An arginine, flanked in sequence by two acidic residues, stands on a helix of the DUF4406 domain-containing protein from Collinsella sp. AF31-11. Against this helix and the surface beside it lies a 74-residue minibinder of three helices. Every structure and binding outcome described here is computed, and none has been measured.

The target sequence is MKKAMISQPMAGKTDEEIVEDRERAVAALTAMGYEVVNTYFSDKWYSDEAMKGRGVVQVPLCYLAKSLENMSLCHAAYFVKGWEDARGCRIEHEAAEAYGLEVIHE

The binder starts as SRRERRERLRRLRRFRRRLERLLERNPDNERLREMREEIIEMERRILSGDSLNDDEFHFFLGRVVNVMIQVEFQ

Structure prediction before any mutation:
């Protein structure tokens, strides 16, 4: 089964909006026949202790690196409306295009 | 700020309660149990006055939502 990731903006969104955006994206990707990649967040490599232990200075960049690693598992990336205003989403979008993933815009 | 910290705590507690309801229906789900522990630790960090930038907080919320949606709709 083909895999997809979701890129969704978070800043300025209410809790309800964040959940609704994700639900909508999951429903769309499932209808297209994708398995949505859900990162299991027990990965101790990205715990505060592990990042500090290996000298991570730019924590948000380290989180983006994890997101890009998840993207490497995927055939497609789905971009929620408003992604253009979020730095992390813009970088993910550039990576998806540059490396030939199917880019799906909401 | 102190107001921003209180708001973040309120949001985390709302998500924690939603996640705890999922745990009641799925008591052996390791992903839910681990996420609950992470939320509690994040609450502790905020209560202790740790500075947490917007990117770190939003990334954490994204992780919480991913776990909840995965359980509720799969």
């Amino acid at each position: 089964m083909k895999k997809a990731m979701i890129s969704q903006p978070m800043a300025g969104k209410t809790d309800e909006e964040i959940v609704e955006d994700r639900e909508r994206a999951v429903a769309a990707l499932t209808a297209m026949g994708y398995e949505v990649v859900n990162t299991y967040f027990s990965d101790k490599w990205y715990s505060d202790e592990a990042m500090k232990g290996r000298g991570v200075v730019q924590v948000p960049l380290c989180y983006l690196a994890k997101s890009l690693e998840n993207m490497s598992l995927c055939h497609a990336a789905y971009f929620v409306k408003g992604w253009e205003d979020a730095r992390g989403c813009r970088i993910e979008h550039e990576a998806a295009e540059a490396y030939g993933l199917e880019v799906i815009h909401e | 700020s102190r107001r921003e910290r209180r708001e973040r705590l309120r949001r985390l507690r709302r998500f924690r309660r939603r996640l705890e309801r999922l745990l009641e229906r799925n008591p052996d789900n390791e992903r839910l149990r681990e996420m609950r522990e992470e939320i509690i630790e994040m609450e502790r960090r905020i209560l202790s006055g740790d500075s947490l930038n917007d990117d770190e907080f939003h990334f954490f919320l994204g992780r919480v939502v991913n776990v909840m949606i995965q359980v509720e709709f799969q």

The arginine is the target's R22. In the starting model, the binder's third helix runs past it and reaches the target's M10, P60, Y63 and R87, while arginines on the first helix pair with the target's D15. Each step mutates the parent sequence, meaning the best design so far, and is judged against it.

With D55E and L61N in place, the binder is predicted to hold the target far more loosely. In the parent, D55 on the third helix rests against the target's P60 and forms a salt bridge with its R87, while L61 grazes target residues M10 and I18. The variant finds no reliable binding pose. A longer acid may misplace the charge, or a polar amide may suit the nonpolar neighbors poorly. Both mutations are dropped.

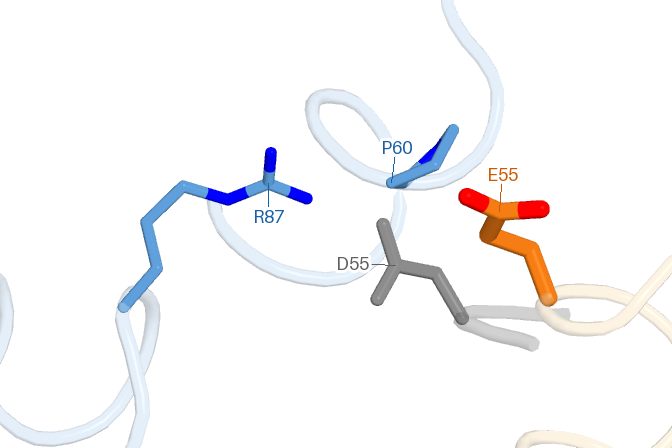
D55E beside target P60 and R87, with the old side chain in gray, the new one in orange and target residues in blue. Throughout, dashed lines are the polar contacts of just the one model drawn; the text follows the consensus of the predictions, so the two can differ.

Carrying Q70T, the binder forms a predicted interaction that roughly matches that of the parent sequence. Q70, late in the third helix, lies against the target's N38, which the shorter threonine only brushes. The binder's N66 gains a hydrogen bond to that same residue, perhaps in compensation. The parent stays.

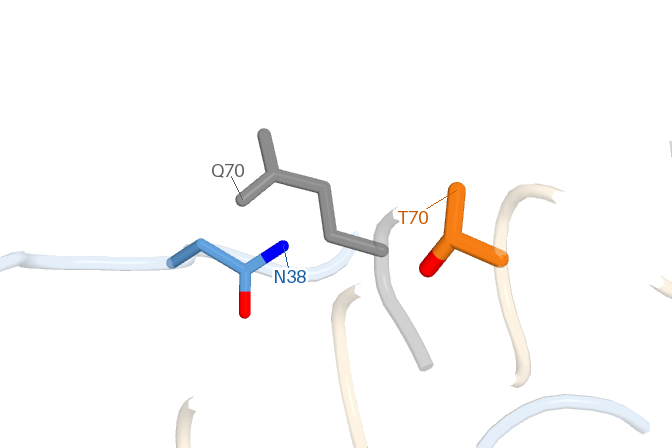
Q70T with target N38.

N66G renders the binder far more potent at binding the target, by prediction. The asparagine hydrogen-bonds to the target's R22, whereas glycine makes only glancing contact with R22 and N38. Elsewhere, binder R18 gains a salt bridge to target E23, and binder R31 and Q70 move from target Y40 and N38 onto F41. Removing the side chain probably lets the helix settle better, which would be worth more than the hydrogen bond. N66G enters the parent sequence.

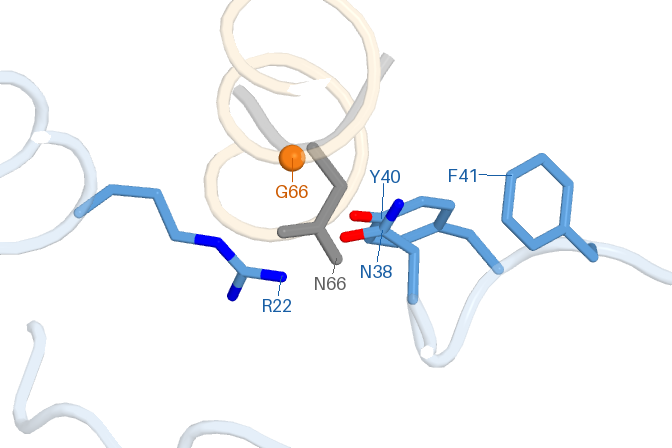
N66G among target R22, N38, Y40 and F41.

Once I69W is introduced, the modelled binding is far looser. I69, on the third helix, fits against R22, E23 and V26 of the target, where even the charged residues offer hydrocarbon stems to pack on. With tryptophan, no dependable pose emerges, suggesting that the indole is too large for this space. Isoleucine remains.

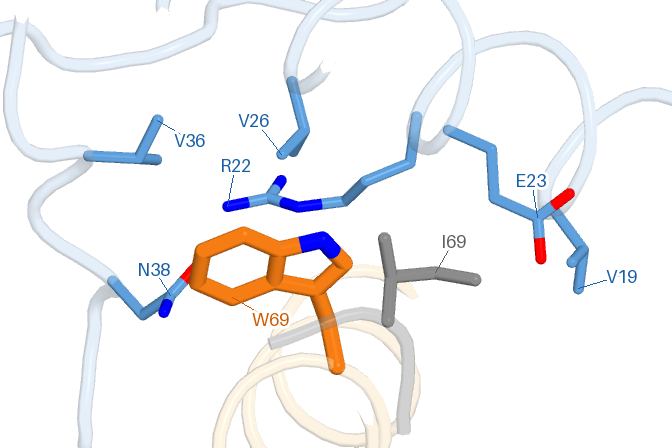
I69W with target V19, R22, E23, V26, V36 and N38.

Carrying R45K and D55L, the binder is expected to interact more weakly than its parent. Lysine at 45, on the second helix, preserves the salt bridge to the target's D48. Leucine at 55 still touches the target's P60 but cannot pair with R87. That lost charge is a plausible cause, although the mutations are not tested apart and other contacts shift too. Neither is kept.

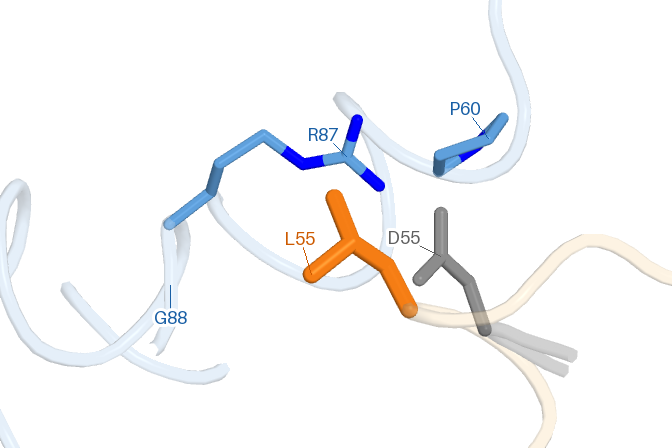
D55L with target P60, R87 and G88.

R31M leaves the binder's predicted potency about where it was. On the second helix, arginine lies against the target's F41, and methionine lies against the neighboring Y40 instead. The binder's F59 and R63 take up contact with F41. One long, flexible side chain seems to serve as well as another beside these rings, and the parent is unchanged.

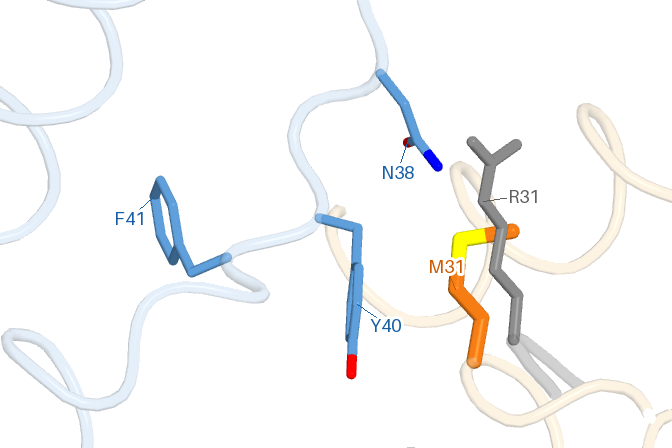
R31M near target N38, Y40 and F41.

With H58R and G62S, both in the third helix, the binder is predicted to bind more tightly. Histidine covers the target's M10 and A11. Arginine retains M10, extends to G88 and C89, and forms a salt bridge with the target's E92, so both its stem and its charged tip find partners. Serine, like the glycine before it, touches the target only lightly. The pose shifts: binder D55 gains a hydrogen bond to the backbone of target G88, and binder R18 trades target E23 for E16. The arginine offers the more visible explanation, but the gain belongs to the pair, and both join the parent sequence.

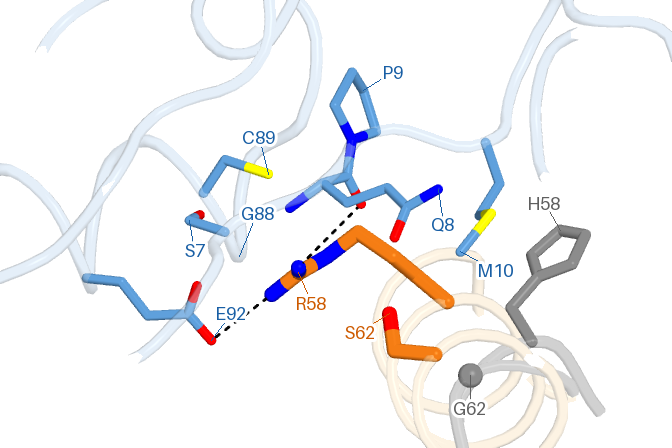
H58R and G62S with target S7, Q8, P9, M10, G88, C89 and E92.

Carrying R31Y, D55Q and E56S, the binder makes a weaker computed interaction than the parent. Tyrosine reaches the target's Y40 from a position that now has no steady contact, and serine keeps the glutamate's contact with target Y63. Glutamine at 55, however, gives up both the salt bridge to target R87 and the hydrogen bond to G88. This again hints at a need for aspartate, without isolating it. All three are set aside.

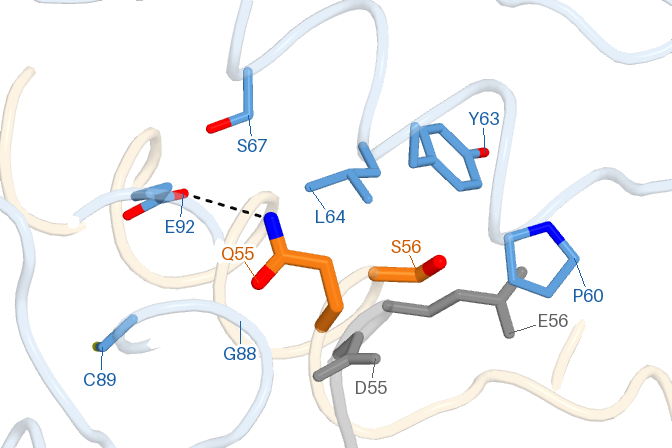
D55Q and E56S with target P60, Y63, L64, S67, G88, C89 and E92.

G66D makes the binder less potent in the prediction. Where glycine hardly meets the target, aspartate forms a salt bridge with R22 and a hydrogen bond with N38. Yet binder D55 loses its bond to target G88, and binder I69 loses target V26. Asparagine and aspartate both find polar partners here and both fare worse than glycine, which suggests that a side chain at 66 disturbs the seating of the helix. Glycine stays.

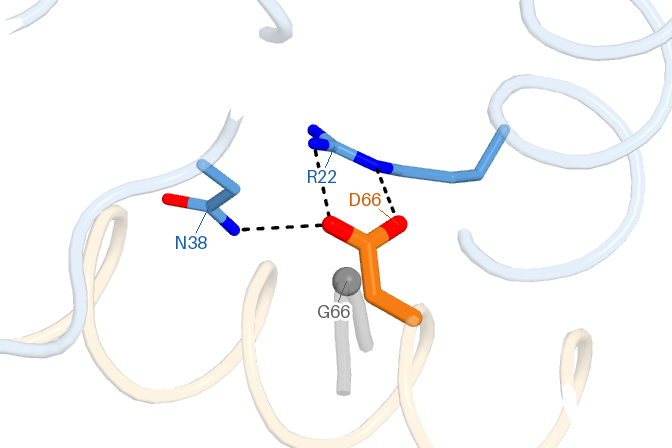
G66D with target R22 and N38.

Once I69V is made, the binder is expected to bind much as before. Valine, one carbon shorter, covers the same target residues, R22, E23 and V26, and the binder's F73 gains contact with target A27. Either compact, branched side chain appears to fit, and the parent keeps isoleucine.

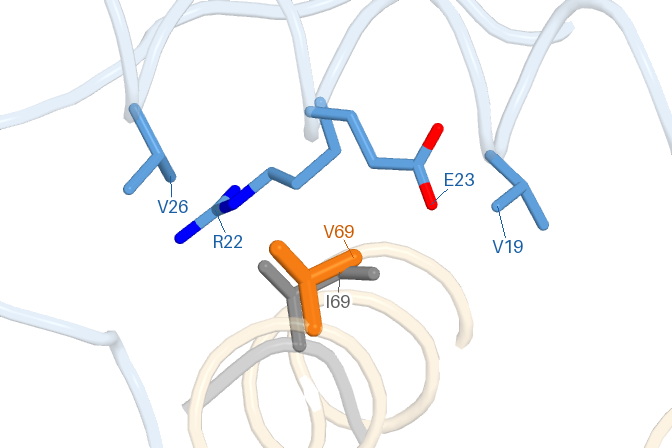
I69V against target V19, R22, E23 and V26.

Carrying I69V together with Q70T, the binder has a weaker predicted interaction than the parent. Valine preserves its packing, and threonine preserves the hydrogen bond that glutamine now makes to target N38. The losses lie farther off, including the bonds from binder R11 and D55 to the target backbone at K13 and G88. Each mutation is neutral alone, though Q70T was judged in an earlier parent, and the local contacts do not explain their joint cost. The pair is discarded.

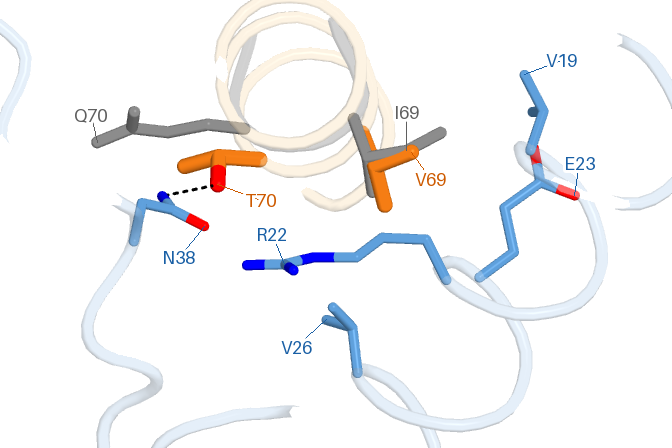
I69V and Q70T with target V19, R22, E23, V26 and N38.

N53D, E72M and F73R together raise the binder's modelled potency. In the loop before the third helix, aspartate at 53 keeps the contact with target P60 and joins D55 in pairing with target R87. Methionine at 72 removes a negative charge that sat close to the target's E23, and arginine at 73 lies on target V26 as phenylalanine did. Better charge matching at both ends of the helix is a reasonable reading, though no single mutation can be credited. All three pass into the parent sequence.

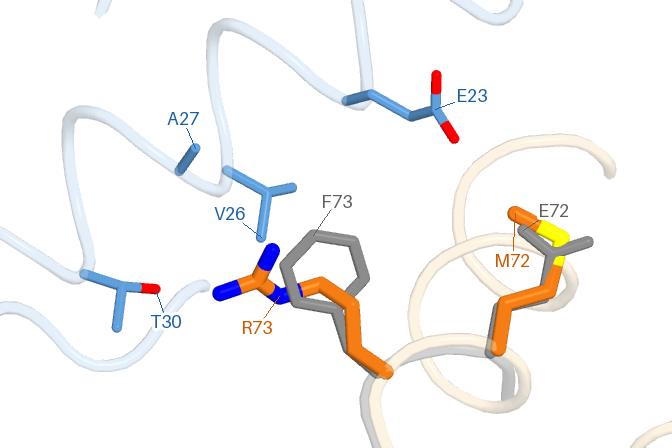
F73R and E72M with target E23, V26, A27 and T30.

With L61T and V67E, the binder is predicted to bind more loosely. Threonine still touches the target's M10, and glutamate just reaches target N38, where valine had no lasting contact. Nearby, binder F15 slips off target I18 and V19, and binder V65 off I18. Leucine may support this nonpolar cluster, or the two substitutions may unsettle the third helix itself. Neither is retained.

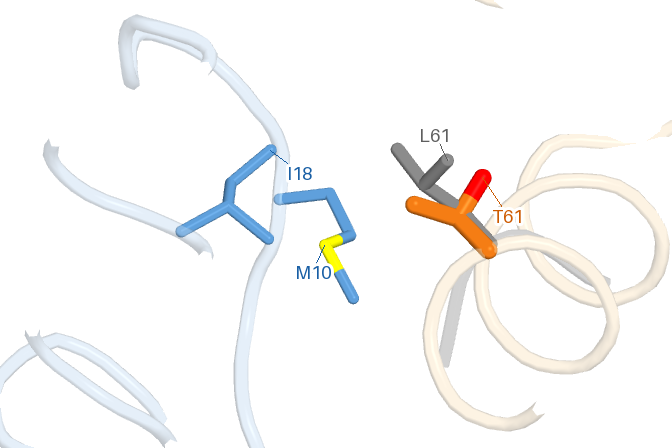
L61T with target M10 and I18.

Carrying R45N and E56Y, the binder roughly equals its parent in computed binding. Asparagine is short and neutral, and the salt bridge to target D48 disappears. Tyrosine lies against target Y63, as glutamate does. Either the bridge contributes little or the tyrosine offsets its loss, and the parent stands.

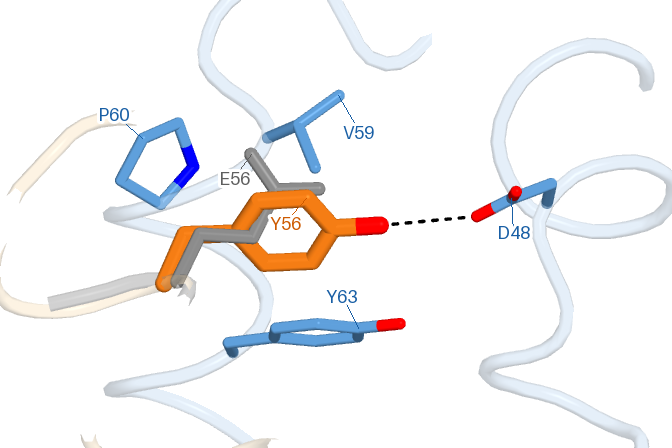
E56Y with target D48, V59, P60 and Y63.

R11Y and I69V render the binder less potent, according to the model. On the first helix, tyrosine keeps the hydrogen bond to the backbone of target K13 and adds packing on K13, T14 and I18, but surrenders the salt bridge to D15. Valine at 69 holds its usual contacts. The lost charge may matter, but I69V has already been part of a weaker pair despite being neutral alone, so the cause remains open. Both are dropped.

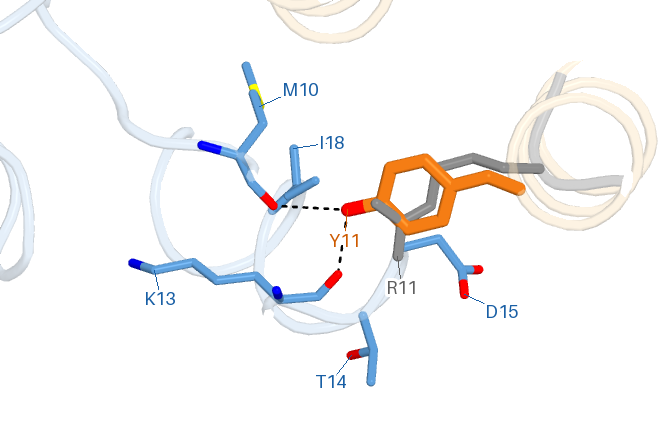
R11Y with target M10, K13, T14, D15 and I18.

Once F59L is introduced, the predicted binding becomes tighter. Phenylalanine, on the third helix, lies against the target's Y63, L64 and S67. Leucine keeps Y63 and S67 and exchanges L64 for Y40. A smaller aliphatic side chain probably fits between the two tyrosines more comfortably than a rigid ring. F59L is added to the parent sequence.

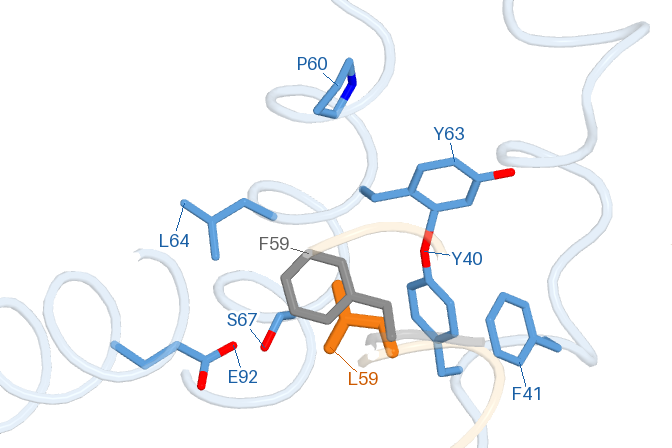
F59L among target Y40, F41, P60, Y63, L64, S67 and E92.

Carrying R11N and I69K, the binder forms a far weaker predicted interaction than the parent. Asparagine cannot reproduce the salt bridge from binder R11 to target D15. Lysine puts a positive charge where isoleucine packs on target R22, E23 and V26. No credible pose is found, so their separate effects cannot be read, and neither is kept.

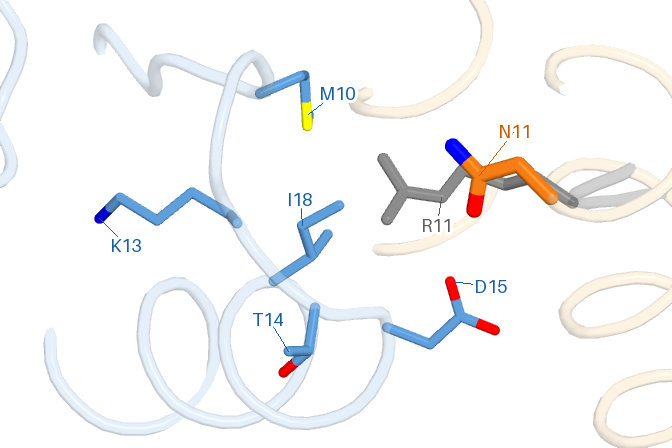
R11N with target M10, K13, T14, D15 and I18, the variant laid onto the parent's pose.

The best design combines N53D, H58R, F59L, G62S, N66G, E72M and F73R. It has a confidently modelled interface and is predicted to bind far better than the starting binder.

Its sequence is SRRERRERLRRLRRFRRRLERLLERNPDNERLREMREEIIEMERRILSGDSLDDDEFRLFLSRVVGVMIQVMRQ

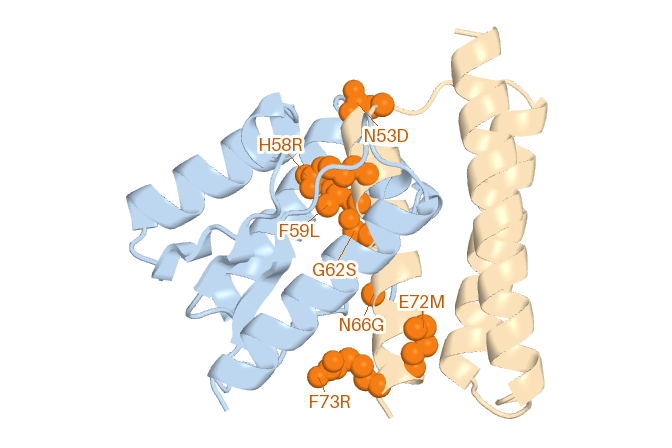
The whole final complex, with the target in pale blue, the binder in pale orange and side chains that differ from the start as orange spheres.

The predictions favor a binder whose third helix carries most of the interface and fits closely against the target. The clearest preferences, from single mutations, are glycine at binder position 66, opposite target R22 and N38, leucine at 59, between target Y40 and Y63, and isoleucine or valine at 69, against target R22, E23 and V26.

The favored charges rest on combined mutations and are less certain individually. They are aspartates at binder positions 53 and 55 for target R87, arginine at 58 for target E92, arginine at 11 for target D15, and no acid at 72 beside target E23. Binder F15, L61 and V65 supply nonpolar packing, while positions 31, 45 and 56 appear more tolerant. The models argue against tryptophan at 69 and, more tentatively, against lysine there, replacing D55, or shortening 69 and 70 together. They also disfavor asparagine or aspartate at 66, however attractive a bond to the target's R22 may look.